Mutating an antibody Fv against a glutaredoxin domain-containing protein

Our target is a glutaredoxin domain-containing protein: MLKLPIIKIYGANRCHKTQYYIHYFKSRNINFQFYDVEENEFYADELRNLYENRKLNFPTIVIGTKRLRNPKETEIGKELQKLTEK

Our starting antibody Fv: VH: QVQLVQSGAEVKKPGSSVKVSCKASGGSFSRHIISWVRQAPGQGLEWMGGILLIFDTVNYAQKFQGRVTITADESTSTAYMELSSLRSEDTAVYYCARDIEGDGPPGWSFEVWGQGTLVTVSS VL: AIRMTQSPSSVSASVGDRVTITCRASQGIQNYVAWYQQKPGRAPKLLISTANKLQSGVPSRFSGGGSGRGFTLTISSLQLEDFATYYCQQDYSIPLTFGQGTKVEIK

We call the heavy chain HC and the light chain LC, and number each sequentially. At the outset, HC loops lie against the target's helical His16, Tyr20, Tyr21, His23 and Tyr24 and reach Lys72, while LC loops meet target Arg14 through Lys17, Glu38 and Phe58. Every structure and outcome here comes from computation, and none from a binding experiment.

Design 1. We pair HC Phe55Ile with HC Pro106Thr, and the result is predicted to bind worse than the starting Fv, our current lead. Phe55, in CDR-H2, rests on target Tyr20, His23 and Tyr24, and Pro106, in CDR-H3, also leans on Tyr20. The mutant has no reliable pose. Losing both rings may loosen this packing, but we cannot separate their effects.

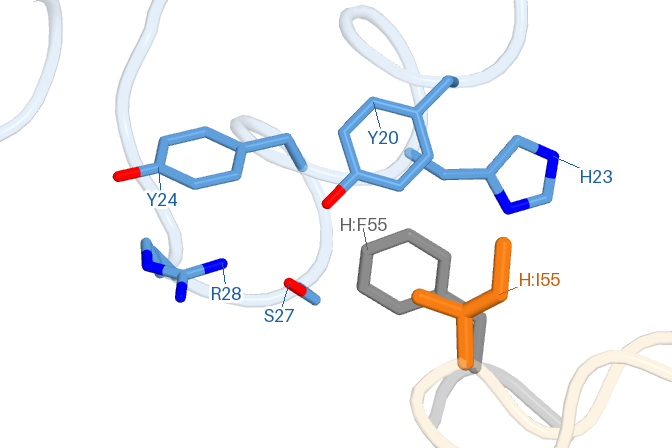
HC Phe55Ile, overlaid on the earlier pose near target Tyr20, His23 and Tyr24, with the old side chain gray, the new orange and target residues blue. Throughout, dashed lines are the polar contacts of just the one model drawn; the discussion ignores those that don't recur across predictions.

Design 2. HC Pro106Asn with LC Gln30Ser scores below the current lead. Gln30, in CDR-L1, lies against target Phe58 and hydrogen-bonds to its backbone. Serine may be too short to do either, though the docking is uncertain and Pro106 changes too.

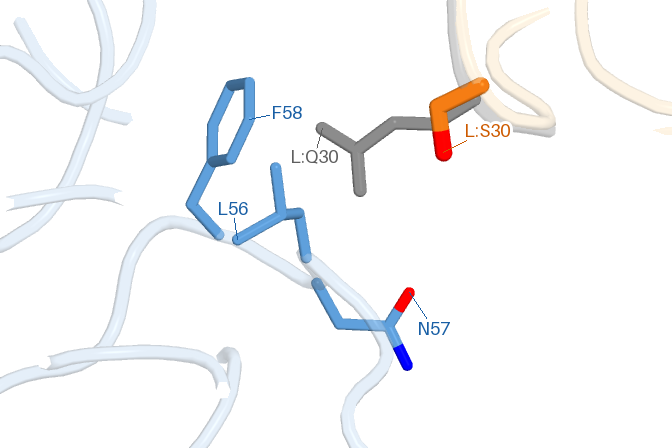
LC Gln30Ser, overlaid on the earlier pose beside target Leu56, Asn57 and Phe58.

Design 3. Together, HC Trp108Ala and LC Asp91Tyr are predicted to diminish binding. Both original residues hydrogen-bond to target His16, Asp91 through its backbone, and Trp108 also packs against it. No dependable complex emerges. Removing one large ring and adding another plausibly disrupts the fit around that histidine.

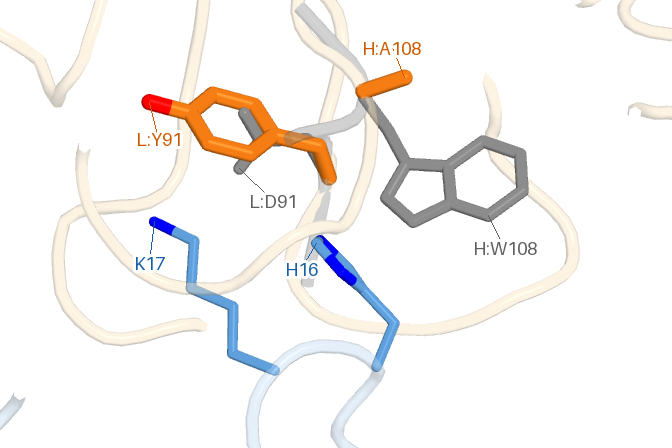
HC Trp108Ala and LC Asp91Tyr, superposed on the earlier pose with target His16 and Lys17.

Design 4. LC Tyr32Arg is predicted to be deleterious. This CDR-L1 tyrosine lies along target Lys17 and hydrogen-bonds to the Phe58 backbone. With arginine the binding mode becomes uncertain, perhaps because we have put a positive charge beside a lysine.

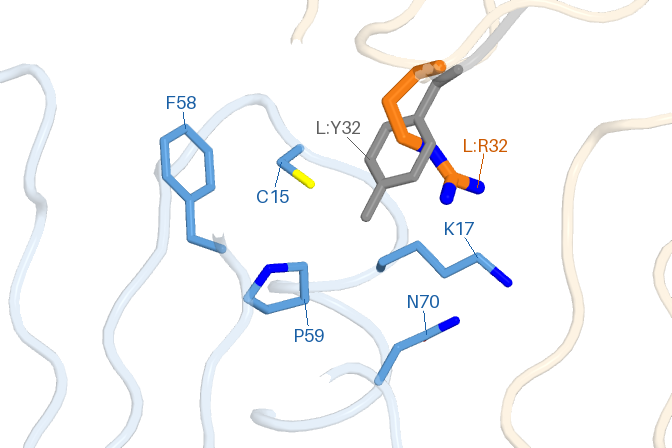
LC Tyr32Arg among target Lys17, Phe58 and Asn70.

Design 5. On its own, HC Pro106Asn is predicted to bind worse. Proline's contact with target Tyr20 gives way to an unsettled pose, so this mutation could suffice to explain design 2. Asparagine seems a poor fit, though the contacts do not say why.

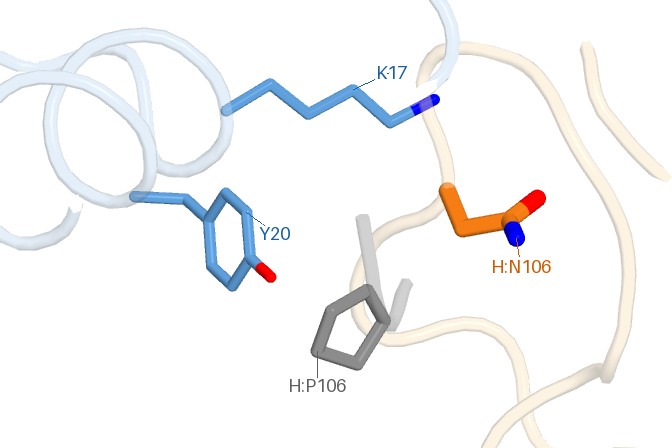
HC Pro106Asn, placed on the earlier pose near target Lys17 and Tyr20.

Design 6. Next come HC Pro105Tyr and LC Asp91Gly, which score below the current lead. Pro105 nestles against target Tyr20 and Tyr21, while Asp91, in CDR-L3, holds His16. The mutant cannot be placed with confidence. Tyrosine might crowd the helix, or glycine might slacken CDR-L3.

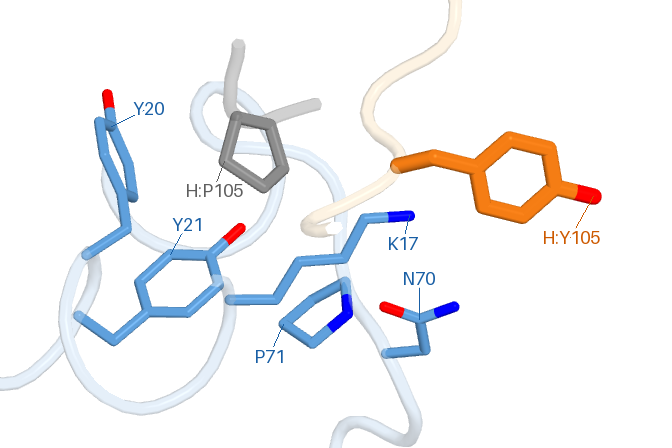
HC Pro105Tyr, overlaid on the earlier pose by target Lys17, Tyr20 and Tyr21.

Design 7. HC Phe55Leu is predicted to diminish binding. Leucine keeps the position hydrophobic, yet yields no trustworthy pose. With design 1, this suggests that a flat aromatic ring suits target Tyr20, His23 and Tyr24 better than a branched side chain.

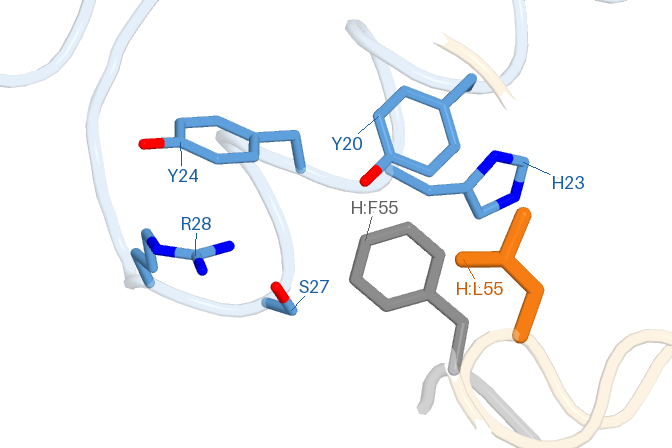
HC Phe55Leu facing target Tyr20, His23 and Tyr24.

Design 8. The combination of HC Gly107Thr and LC Tyr92Gln is predicted to bind better, and becomes the current lead. Glycine only grazes target His16, and threonine only grazes His16 and Lys17. Gln92 keeps the backbone hydrogen bond with target His16, but gives up tyrosine's packing on Arg14, Cys15 and Phe58 and its bond to Glu38. LC Tyr32 switches its hydrogen bond from target Phe58 to Asn70, and LC Gln30 stops packing on Phe58. These contacts do not readily explain the gain, and neither mutation can claim it alone.

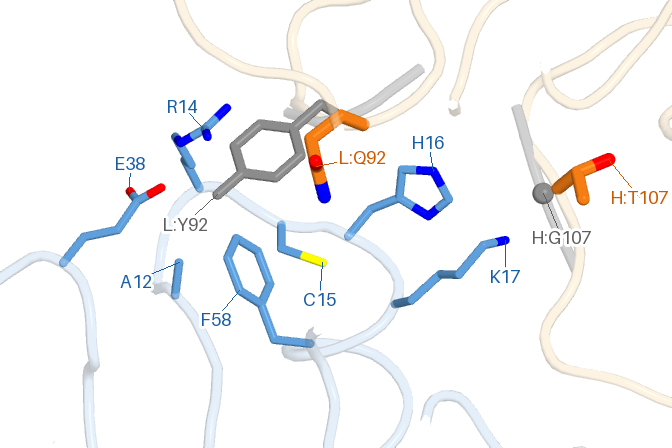
LC Tyr92Gln and HC Gly107Thr around target Arg14, Cys15, His16, Glu38 and Phe58.

Design 9. With LC Gln30Leu and LC Tyr32Lys, the Fv is predicted to bind far worse, and has no clear pose. Leucine's side chain cannot replace glutamine's hydrogen bond to the target Phe58 backbone. Lysine replaces a ring that touches target Lys17 and bonds to Asn70, and may repel Lys17.

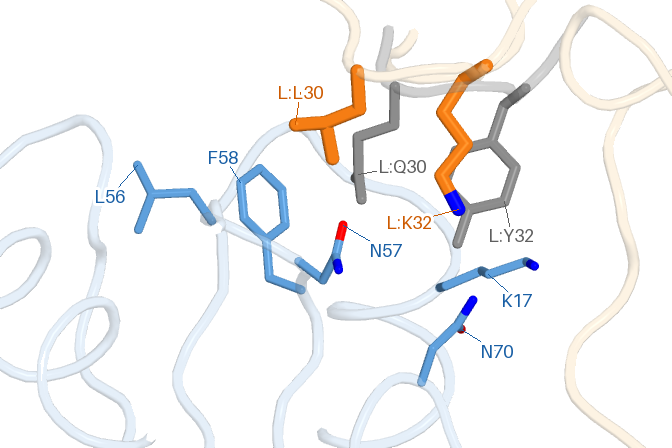
LC Gln30Leu and Tyr32Lys near target Lys17, Phe58 and Asn70.

Design 10. LC Gly28Asn is predicted to be neutral. This CDR-L1 position hydrogen-bonds to target Arg14 through its backbone, which asparagine does equally, probably explaining the tolerance. LC Asp91 adds a hydrogen bond to target His16 without evident benefit, and we keep glycine.

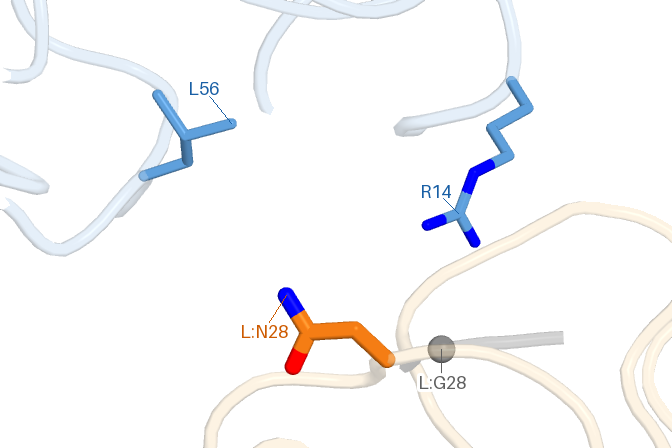
LC Gly28Asn beside target Arg14 and Leu56.

Design 11. HC Pro106His is predicted to boost binding greatly, so we carry it forward. Proline's packing on target Tyr20 disappears, and histidine merely brushes His16 and Lys17. Elsewhere, HC Gly104 gains a backbone-to-backbone hydrogen bond with target Glu73, and LC Gln92 bonds to target Arg14. The benefit may come from CDR-H3 settling differently. Simply removing proline is unlikely to be enough, since asparagine fared worse, albeit in the starting Fv.

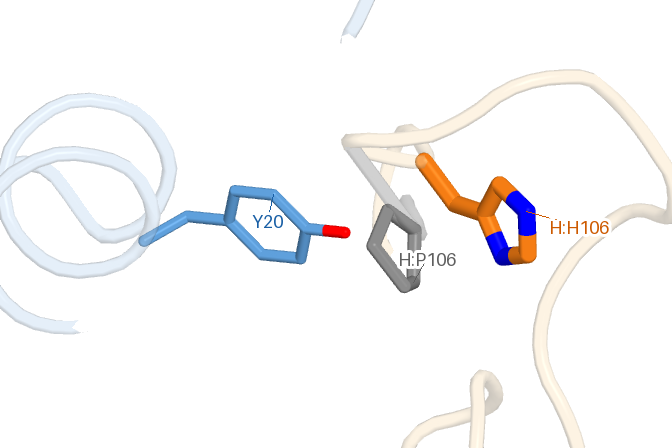
HC Pro106His next to target Tyr20.

Design 12. LC Tyr32Arg, now made in the current lead, scores far below it. Tyrosine's contacts with target Lys17 and Asn70 give way to an unreliable pose. As in design 4, a positive charge looks unwelcome here, although losing the ring could matter as much.

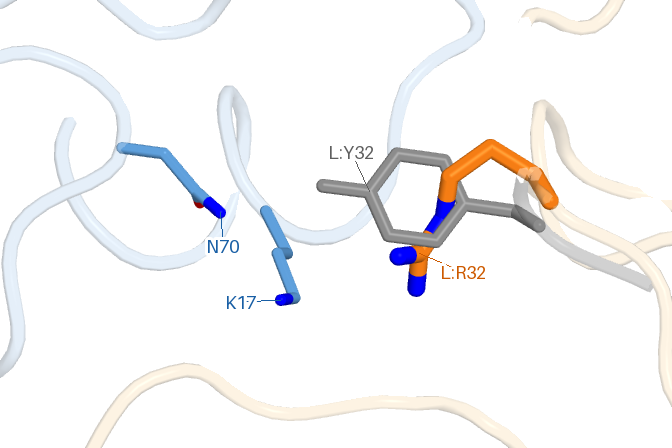
LC Tyr32Arg, superposed on the earlier pose with target Lys17 and Asn70.

Design 13. HC Asp103His plus LC Gln30Ile is predicted to be strongly deleterious. Asp103, in CDR-H3, sits against target Lys72 and Thr74 and hydrogen-bonds to Thr74, while Gln30 bonds to the Phe58 backbone. The mutant's placement is uncertain. Losing the acid near a lysine, or glutamine's amide, could be responsible.

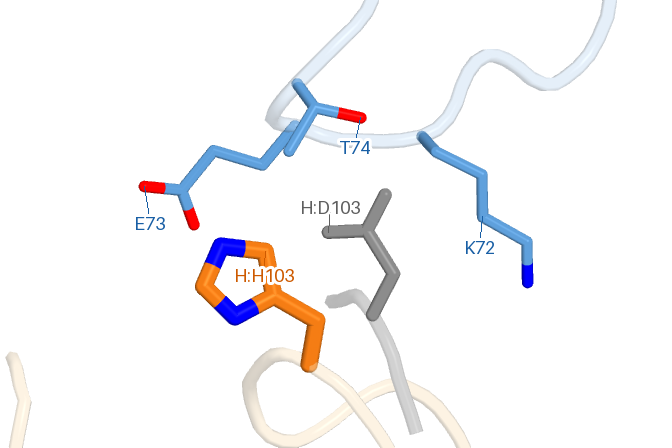
HC Asp103His, placed on the earlier pose by target Lys72, Glu73 and Thr74.

Design 14. LC Asn31Asp is predicted to be beneficial and gives us a new current lead. This CDR-L1 asparagine has no consistent partner, whereas the similarly sized aspartate forms a salt bridge with target Arg69, a likely source of the gain. The HC shifts too. Its His106 backbone now bonds to target Lys17 and Asn70, and its Asp103 takes over from Gly104 in bonding to the Glu73 backbone. HC Phe55 and Thr57 lose contact with target Ser27 and His23, respectively.

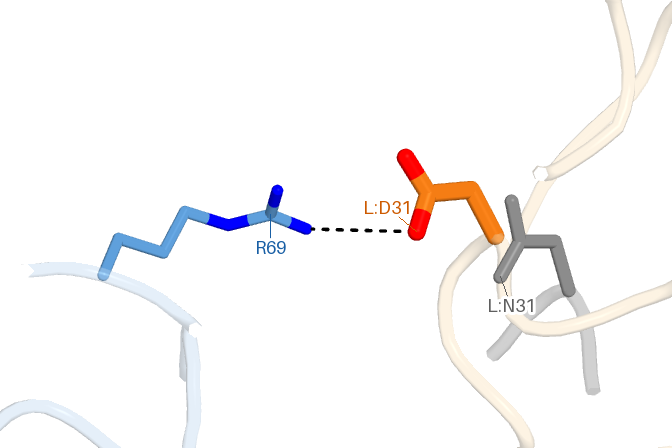
LC Asn31Asp with target Arg69.

Design 15. HC Asp103Ser with LC Asp91Asn is predicted to bind far worse. In the current lead, Asp103 hydrogen-bonds to target Glu73 and Thr74, while Asp91 bonds to target His16 and forms a salt bridge with Lys17. Without these acids, no convincing pose remains. Reduced charge complementarity is a reasonable explanation, though we cannot apportion it.

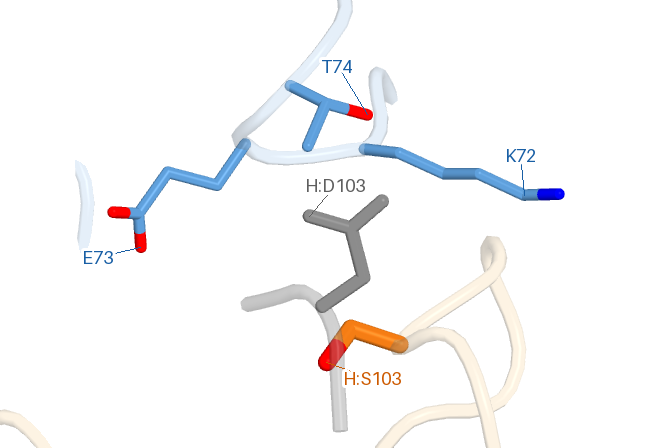
HC Asp103Ser, overlaid on the earlier pose near target Lys72, Glu73 and Thr74.

Our best is therefore design 14, carrying HC Pro106His and Gly107Thr with LC Asn31Asp and Tyr92Gln. It is predicted to bind far better than the starting Fv, with a confidently modelled interface.

Its sequence: VH: QVQLVQSGAEVKKPGSSVKVSCKASGGSFSRHIISWVRQAPGQGLEWMGGILLIFDTVNYAQKFQGRVTITADESTSTAYMELSSLRSEDTAVYYCARDIEGDGPHTWSFEVWGQGTLVTVSS VL: AIRMTQSPSSVSASVGDRVTITCRASQGIQDYVAWYQQKPGRAPKLLISTANKLQSGVPSRFSGGGSGRGFTLTISSLQLEDFATYYCQQDQSIPLTFGQGTKVEIK

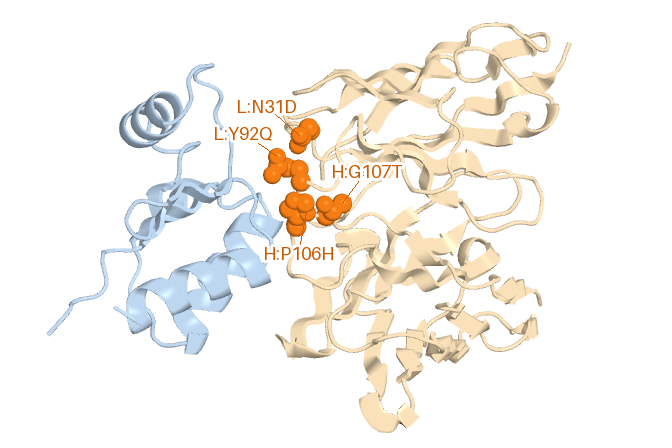
The final complex, with the target pale blue, the binder pale orange and side chains that differ from the start as orange spheres.

What does this target want? The predictions favor acids facing its basic residues: LC Asp31 at target Arg69, LC Asp91 at Lys17, and HC Glu101 and Asp103 near Lys72. They favor rings along its helix, with HC Phe55 and Pro105 on target Tyr20, HC Trp108 on His16 and LC Tyr32 on Lys17. Histidine suits HC 106, where it finally packs on target Asn70, Pro71 and Lys72, and LC Gln30 supplies an amide for the target Phe58 backbone. HC Thr107 and LC Gln92 are supported only as a pair.

The predictions argue against a positive charge at LC 32, a branched aliphatic at HC 55 and asparagine at HC 106. More tentatively, since these mutations come only in pairs, they discourage replacing HC Asp103, Pro105 or Trp108, or LC Gln30 or Asp91.